Nanobody Edits Against the CopZ Zinc Binding Domain-Containing Protein

The target is the CopZ zinc binding domain-containing protein, from bacteria; the chain shown may be one domain of it.

Target sequence: MAENCECPPEGGTTTREPATAGSSLACPACAQSGKTIDTLTLKAMLVHSLTELREVDYRFCRTSECSVVYYSADGEQQFLERDLRETVHNKHPDDDGVFVCYCFRHTPQSIKRELAETGLSTVVASITAGIQAGQCACDIRNPQGDCCLGNVHAVVERAVVVDSASLRSTAS

Starting nanobody, the first reference, numbered sequentially along the chain shown: QVQLVESGGGLVQAEGSLRLSCLVSGDTIEYYGMGWYRQAPGKQREFVARIYRDGRTEYADSVRGRFTISKDNSKKTLYLQMGSLQPEDTAVYYCRLVSVRTYWGQGTQVTVSS

In silico complex, binder last:
């Protein structure tokens, strides 16, 4: 069982040397430190011509209330959600209609519906099976460029806590 | 296309004040950090001030306490209020907006006479 979600690795991010043109770990809009993201993810997500991409490192802004999704380490670019083909789960933690798992198309709404109808959630097991079968492509499907299981676990845990015993017992 | 147009520069005596404006067309500004930079003759362009989306500001040490950056999202305008101006503040001042690419205005000249 792949507890850490072994989605296809981001290209060389652990060994990649920062560009010498200056680098910034901080998001240019919110000043919080983002995480490194593979340029392949940007190529898959951006609606703009890929000629706009620079030969520098990019980072994902993890701040939920910040409108910036990606920014370049040299401080010359930032992309908003409107610049992407997908709505980003991290930016909409309370929107049950936004995908939490993009490869296998799960939403908080579908997770909550299964829990209400059956009393169980199978989504983690289902995603894990798909990963073990080699079907995951998080590097090109997830705007965060990494495994969705962390976000999925969080959604399931919240849904169980919010779903009181009376709501769960009457859902079927 | 995004365009930035600075205004408000001019000639001012030392200890005087100016207010620069940067009007942005072709996009909103509320989601972006913006900043002011300046370039004196024969020198590299240098950072002056920036304002983040959440309203936080940063200033170069040389202007801290004398300059105030602000923006009005509804008017799509970035401002720089410059007080206690000195001859070393003489430069072309540029507005910067970072989005899918970096946009610069054409600049506005500020000249501070001694």
């Amino acid at each position: 069982m792949a507890e850490n979600c072994e989605c296809p690795p981001e290209g060389g991010t652990t060994t990649r040397e920062p560009a010498t043109a200056g680098s910034s770990l901080a998001c240019p809009a919110c000043a919080q430190s983002g995480k490194t993201i593979d340029t392949l993810t940007l190529k898959a997500m951006l609606v703009h011509s890929l000629t706009e991409l620079r030969e520098v490192d990019y980072r994902f802004c993890r701040t939920s209330e910040c409108s910036v999704v990606y920014y370049s380490a040299d401080g010359e670019q930032q992309f908003l959600e409107r610049d992407l083909r997908e709505t980003v789960h991290n930016k909409h933690p309370d929107d049950d209609g936004v995908f939490v798992c993009y490869c296998f198309r799960h939403t908080p709404q579908s997770i909550k519906r299964e829990l209400a109808e059956t009393g169980l959630s199978t989504v983690v097991a289902s995603i894990t099976a798909g990963i073990q079968a080699g079907q995951c492509a998080c590097d090109i499907r997830n705007p965060q460029g990494d495994c969705c299981l962390g976000n999925v676990h969080a959604v399931v845990e919240r849904a169980v806590v919010v779903d009181s015993a009376s709501l769960r017992s009457t859902a079927s | 296309q995004v365009q930035l147009v600075e205004s408000g520069g001019g000639l001012v005596q030392a200890e005087g004040s100016l207010r620069l404006s940067c009007l942005v067309s072709g996009d909103t500004i509320e989601y972006y950090g913006m900043g002011w930079y300046r370039q004196a003759p024969g020198k590299q362009r240098e950072f002056v001030a920036r304002i983040y989306r959440d309203g936080r500001t940063e200033y170069a040490d040389s202007v801290r306490g004398r300059f105030t950056i602000s923006k009005d999202n509804s008017k799509k305008t970035l401002y720089l209020q410059m007080g206690s101006l000195q001859p070393e503040d003489t430069a072309v001042y540029y507005c910067r907006l970072v989005s899918v690419r970096t946009y610069w205005g054409q600049g506005t000249q500020v000249t501070v006479s001694s």

Structures and outcomes alike are computed here, not measured, so real binding may differ.

1. The first mutant carries one edit in CDR3, threonine 102 to histidine. If it goes ahead, the reference is predicted to remain the better binder of the target, by a large margin. In the reference, Thr102 hydrogen-bonds to the target's Glu76 through both its backbone and its side chain. The model finds no placement of the mutant it can trust, so the new contacts cannot be read. Histidine's larger ring may simply not fit where threonine does. The reference is unchanged.

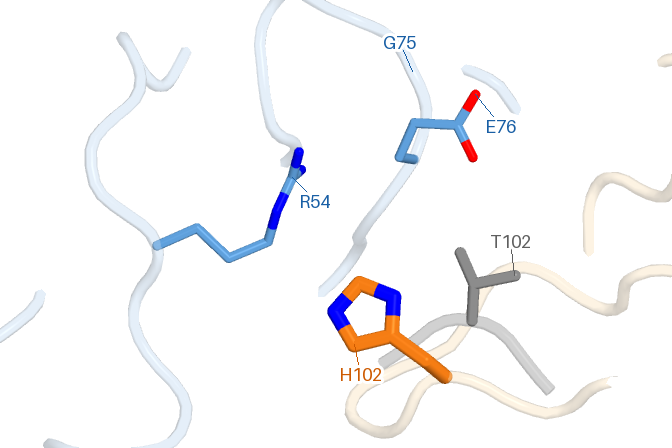
Threonine 102 to histidine, with the old side chain in gray, the new one in orange and the target's Arg54, Gly75 and Glu76 in blue. Here and below, any dashes link polar atoms that lie close in one sampled model; the text goes by what most predictions agree on, which may be fewer bonds.

2. The next mutant combines tyrosine 31 to histidine, in CDR1, with valine 100 to isoleucine, in CDR3. With both edits, the binder appears to bind the target more tightly, and it becomes the new reference. Tyr31 packs against the target's Ser67 and Leu80; His31 keeps that packing and adds a hydrogen bond to Ser67. Ile100 keeps valine's packing on His48 and Phe79 and its backbone hydrogen bonds to Gln77 and Gln78. The binder's Tyr52 also gains packing on Cys30. The polar histidine probably suits Ser67, but the two edits arrive together, so neither can take the credit alone.

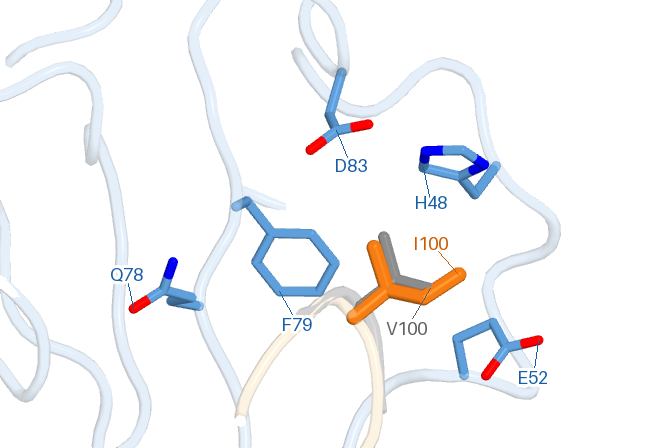
Valine 100 to isoleucine, near the target's His48, Glu52, Gln78, Phe79 and Asp83.

3. Now tyrosine 32 to aspartate, in CDR1. Carrying this edit, the binder is probably weaker than the reference, which stays in place. Tyr32 packs on the target's Gln78 and Leu80 and hydrogen-bonds to Arg82. Asp32 keeps only a slight contact with Gln78. Its negative charge might be expected to attract Arg82, yet no such contact appears. The likely cost is the loss of a broad aromatic side chain next to the hydrophobic Leu80.

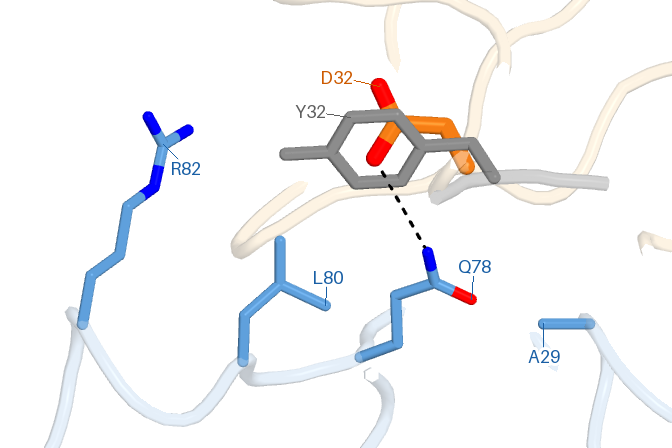
Tyrosine 32 to aspartate, with the target's Ala29, Gln78, Leu80 and Arg82.

4. The next edit is glycine 33 to glutamate, also in CDR1. Following it, the binder is predicted to bind the target far more weakly, and the reference stays. Gly33 has no side chain and only grazes the target's Pro28 and Ala29. Glu33 makes equally slight contact, with Pro28 and Gln78. The larger changes are around it: Tyr32 loses its packing on Gln78, and Tyr52 loses Cys30 and Ala31, while Val98 gains packing on Gln78. A long, charged side chain probably crowds a spot that has room for very little.

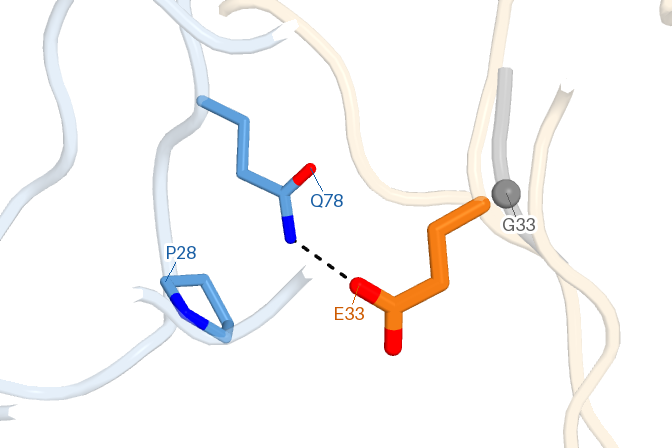
Glycine 33 to glutamate, with the old binder laid onto the new pose and the target's Pro28 and Gln78 drawn.

5. Two edits come together here: histidine 31 to lysine, in CDR1, and valine 98 to glutamine, in CDR3. If they go ahead, the reference is expected to be much the better binder, and it is kept. His31 hydrogen-bonds to the target's Ser67 and packs on Ser67 and Leu80. Val98 packs on Glu76 and Gln77 and makes a backbone hydrogen bond to Gln78. The mutant's pose is too uncertain to show what replaces these contacts. Glutamine trades valine's hydrophobic surface for a polar one, a plausible cost, but the pair does not show which edit does the harm.

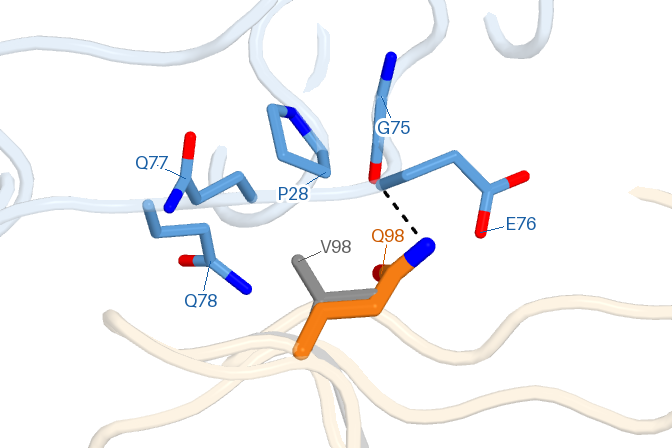
Valine 98 to glutamine, near the target's Pro28, Gly75, Glu76, Gln77 and Gln78.

6. This mutant pairs tyrosine 52 to asparagine, in CDR2, with arginine 96 to methionine, in CDR3. With both edits, the binder appears to bind the target much less tightly, so the reference holds. Tyr52 packs across the target's Pro28, Ala29, Cys30 and Ala31. Arg96 forms a salt bridge with Glu76, and its side chain hydrogen-bonds to the backbone of Gly75. Asparagine is smaller and more polar than tyrosine, and methionine has no charge to offer Glu76. Either loss could matter; without a reliable pose, their shares stay unknown.

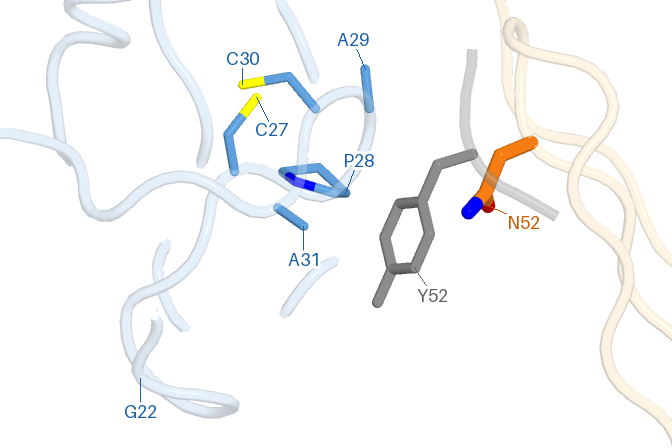
Tyrosine 52 to asparagine, with the target's Gly22, Cys27, Pro28, Ala29, Cys30 and Ala31.

7. Position 96 returns alone, as arginine 96 to aspartate. Carrying this edit, the binder is probably far weaker than the reference, which is retained. The arginine's salt bridge with the target's Glu76 relies on opposite charges. Aspartate is negative, like Glu76, so attraction would likely give way to repulsion. No dependable pose emerges for the mutant, so this reading rests on charge rather than on observed new contacts.

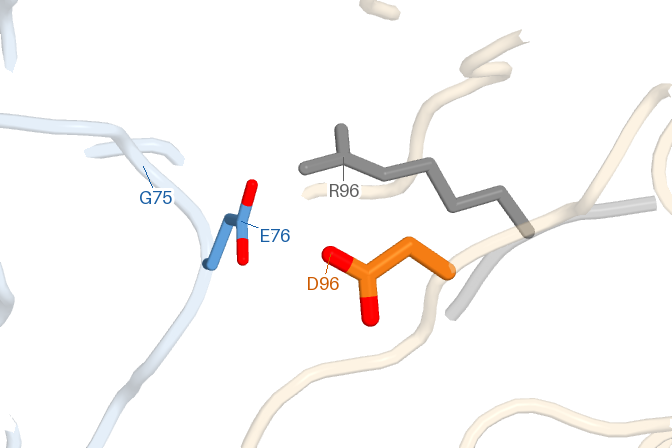
Arginine 96 to aspartate, with the target's Gly75 and Glu76.

8. Next comes glutamate 58 to histidine, in CDR2. Following this edit, the binder is predicted to bind the target about as strongly as before, and the reference is not replaced. Glu58 only skims the target's Ala21 and Gly22, and His58 makes no lasting contact at all. With so little at stake here, a change of charge and shape probably has little to act on.

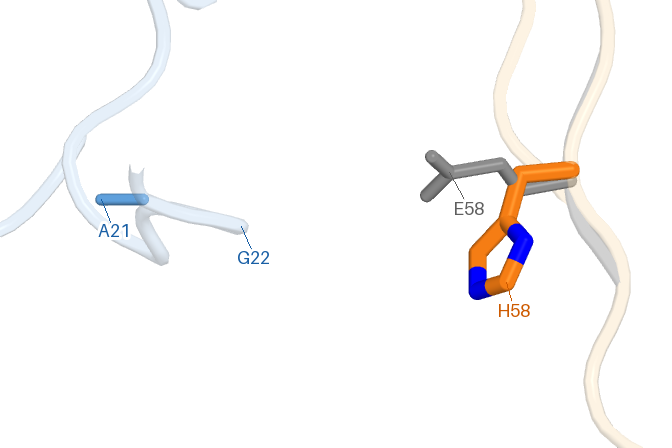
Glutamate 58 to histidine, with the target's Ala21 and Gly22.

9. The edit is glycine 55 to aspartate, in CDR2. If it goes ahead, the reference is predicted to be outperformed as a binder of the target, and this mutant takes its place. Neither Gly55 nor Asp55 has a steady contact with the target. The one recorded change is nearby, where the binder's Arg53 gains packing on the target's Glu65. Any benefit would therefore be indirect, and the contacts do not fully explain it.

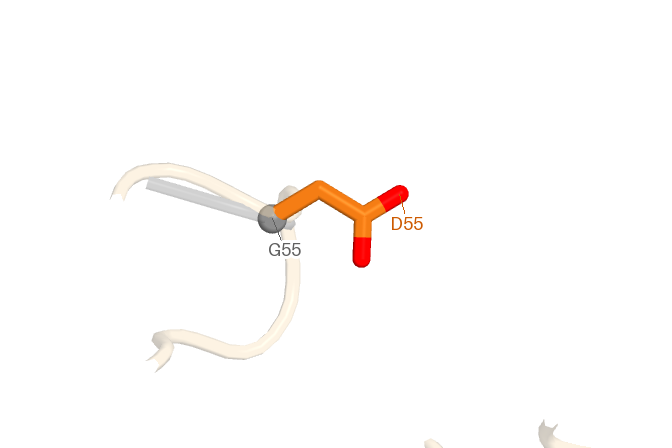
Glycine 55 to aspartate, with no target residue close enough to be drawn.

10. Two edits again: aspartate 27 to tryptophan, in CDR1, and serine 99 to phenylalanine, in CDR3. With both, the binder appears to bind the target much less tightly, and the reference stands. Asp27 forms a salt bridge with the target's Arg82, which uncharged tryptophan cannot make. Ser99 shares a backbone-to-backbone hydrogen bond with Gln78, where phenylalanine's bulk may be hard to fit. The model gives no trustworthy pose, and the two effects cannot be separated.

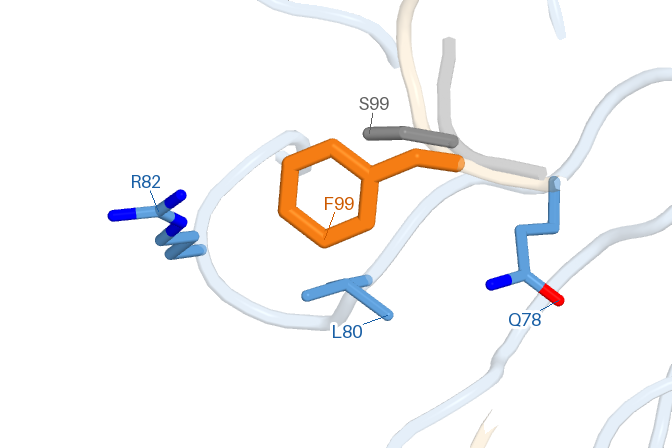
Serine 99 to phenylalanine, near the target's Gln78, Leu80 and Arg82.

11. A smaller change at the same CDR3 position follows: serine 99 to threonine. Carrying this edit, the binder is probably weaker than the reference, which remains. Thr99 keeps the backbone-to-backbone hydrogen bond with the target's Gln78. What disappears is Arg53's packing on Cys30 and Glu65, over in CDR2. Threonine is only slightly larger than serine, but even that may be enough to shift the fit.

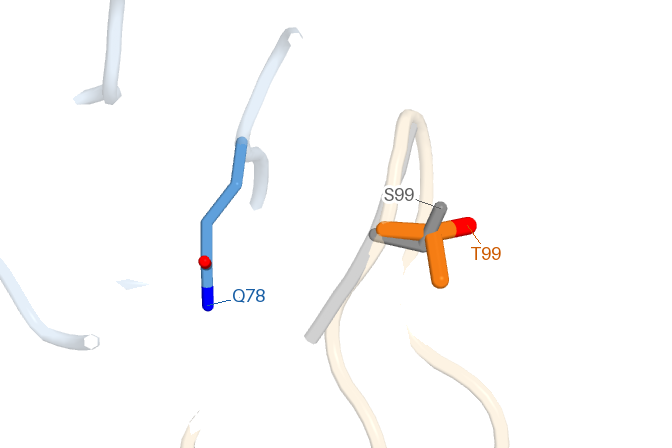
Serine 99 to threonine, with the target's Gln78.

12. Back in CDR3, the edit is threonine 102 to tyrosine. Following it, the binder is predicted to bind the target far more weakly, and the reference stays. The threonine side chain hydrogen-bonds to the target's Glu76, both to its backbone and to its side chain. Tyr102 packs on Glu76 instead, without those bonds. Arg96 also loses its hydrogen bond to the backbone of Gly75. Val98 gains packing on Pro28, and Ile100 on Glu52, but these gains do not make up the difference. A bulky ring seems a poor substitute for a small polar side chain.

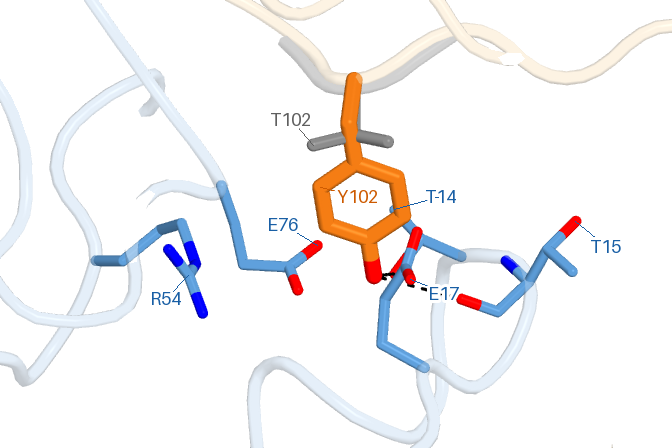
Threonine 102 to tyrosine, with the old binder laid onto the new pose and the target's Thr14, Thr15, Glu17, Arg54 and Glu76 drawn.

13. Two neighbors in CDR2 change together: tyrosine 52 to isoleucine and arginine 53 to isoleucine. If both go ahead, the reference is expected to remain the better binder by a wide margin. Ile52 keeps packing on the target's Ala29, Cys30 and Ala31 but loses Pro28. Ile53 keeps its backbone-to-backbone hydrogen bond with Ala29 and its packing on Ala29, Cys30 and Cys66, but gives up arginine's contacts with Glu65. His31 gains a backbone hydrogen bond to Gln78. Losing tyrosine's broad ring is one plausible cost, though this mutant alone cannot assign the blame.

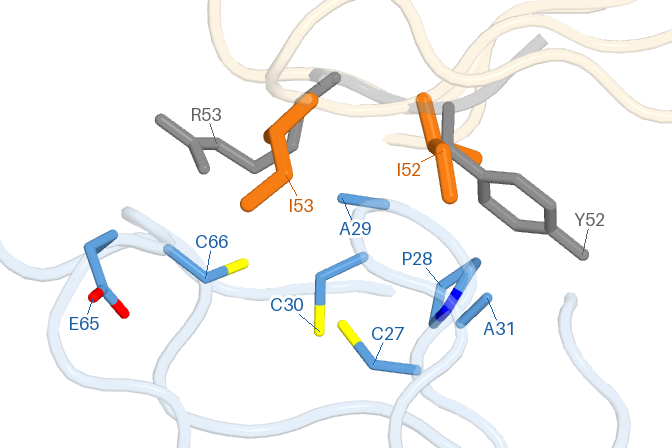
Tyrosine 52 and arginine 53, both to isoleucine, with the target's Cys27, Pro28, Ala29, Cys30, Ala31, Glu65 and Cys66.

14. Arginine 53 to isoleucine is now made alone. With this edit, the binder appears to bind the target more tightly, and it becomes the reference. The contacts of Ile53 are those just described, including the loss of Glu65, and His31 again gains its backbone hydrogen bond to Gln78. A compact hydrophobic side chain probably suits the target's Ala29 and the two cysteines better than a charged one. Since the previous mutant differs from this one only at position 52, the comparison points to Tyr52 as worth keeping.

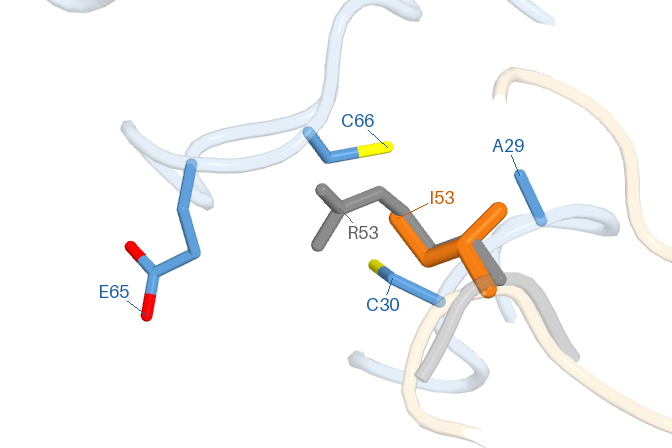
Arginine 53 to isoleucine, with the target's Ala29, Cys30, Glu65 and Cys66.

15. The same position changes again, isoleucine 53 to tryptophan. Carrying this edit, the binder is probably far weaker than the reference, which is kept. Trp53 retains all of isoleucine's contacts and even adds packing on the target's Glu65. The only recorded loss is His31's backbone hydrogen bond to Gln78. The contacts alone hardly account for so large a drop; tryptophan's size may be the problem.

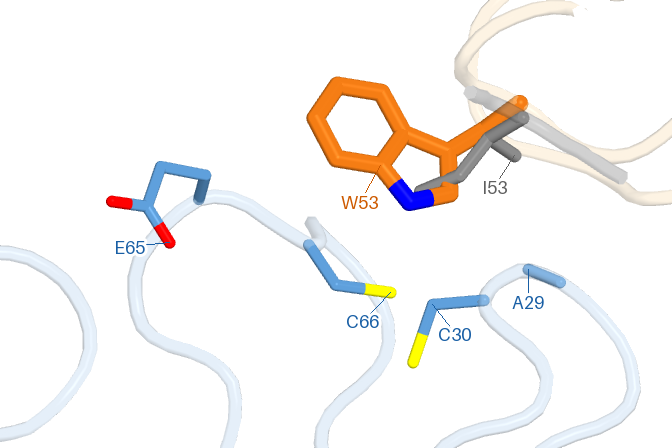
Isoleucine 53 to tryptophan, with the target's Ala29, Cys30, Glu65 and Cys66.

16. In CDR1, the edit is tyrosine 32 to phenylalanine. Following it, the binder is predicted to bind the target about as strongly as before, so the reference stays. Phe32 keeps the packing on the target's Leu80 but loses the packing on Gln78 and the hydrogen bond to Arg82. Phenylalanine is tyrosine without the hydroxyl, so the aromatic ring probably matters more here than that hydrogen bond.

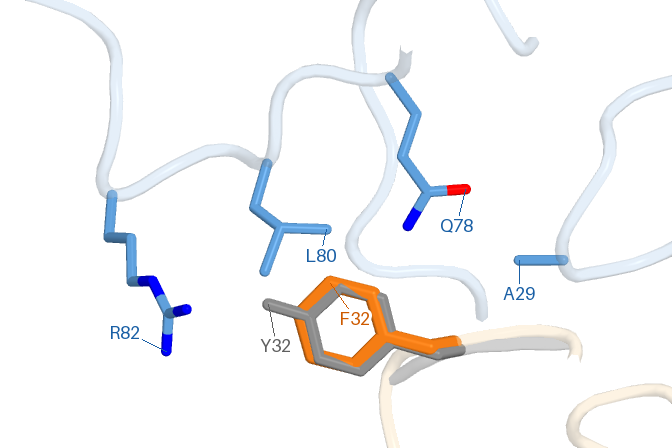
Tyrosine 32 to phenylalanine, with the target's Ala29, Gln78, Leu80 and Arg82.

17. Finally, valine 98 to serine, in CDR3. If this edit goes ahead, the reference is predicted to be the better binder by far, and it is retained. Val98 packs on the target's Glu76 and Gln77. Ser98 loses that packing and gains a backbone hydrogen bond to Gln78, while His31 loses its own backbone bond to the same residue. Serine is smaller and more polar, and probably cannot replace valine's hydrophobic contact.

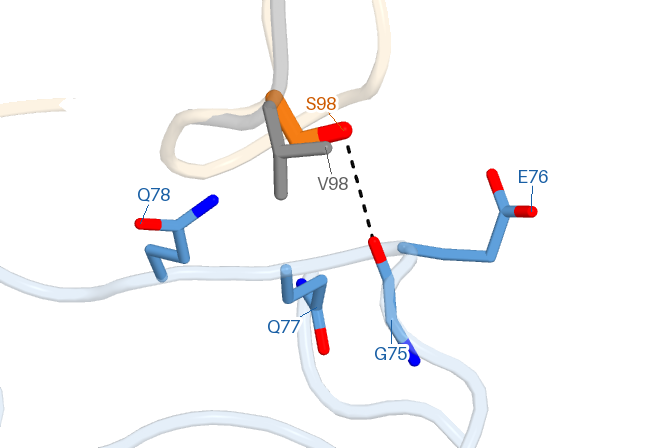
Valine 98 to serine, with the target's Gly75, Glu76, Gln77 and Gln78.

The best design overall is the mutant from paragraph 14. It carries histidine 31, isoleucine 53, aspartate 55 and isoleucine 100, and is predicted to bind far more strongly than the starting nanobody.

Final sequence: QVQLVESGGGLVQAEGSLRLSCLVSGDTIEHYGMGWYRQAPGKQREFVARIYIDDRTEYADSVRGRFTISKDNSKKTLYLQMGSLQPEDTAVYYCRLVSIRTYWGQGTQVTVSS

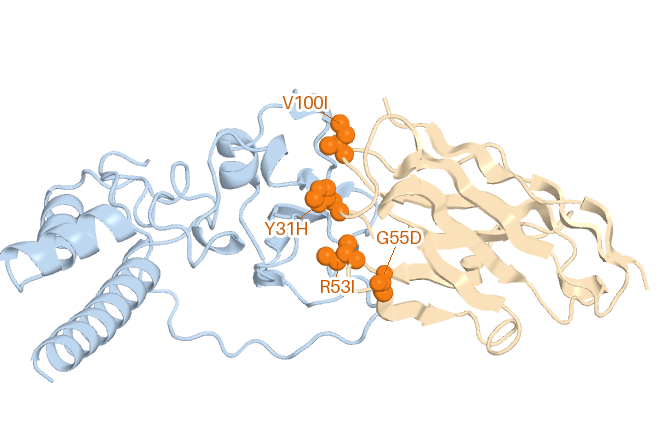
The whole final complex, with the target in pale blue, the binder in pale orange and the side chains that differ from the start as orange spheres.

What does this target want from a binder? The predictions favor a positive charge at position 96, facing the target's Glu76: aspartate there fares far worse, and methionine does too, though alongside another edit. They favor a small hydrophobic side chain at 98, where serine fails alone and glutamine fails in a pair. At 102 they favor small, polar threonine over either ring tried, and at 99 small serine over anything larger.

In CDR2, the predictions favor a broad aromatic side chain at 52, over Pro28 to Ala31, and a compact hydrophobic one at 53, neither charged like arginine nor as bulky as tryptophan. In CDR1, they favor an aromatic ring at 32, with or without its hydroxyl, and glycine at 33. Asp27, opposite Arg82, looks worth keeping, but it is tested only in a pair. Histidine 31 and isoleucine 100 succeed together, so their separate worth remains open. Aspartate 55 helps without touching the target, for reasons the contacts leave unclear, while position 58 appears tolerant of the one change tried. Above all, the predictions advise against adding bulk or charge where the fit is already close, and against giving up the charge that pairs with Glu76.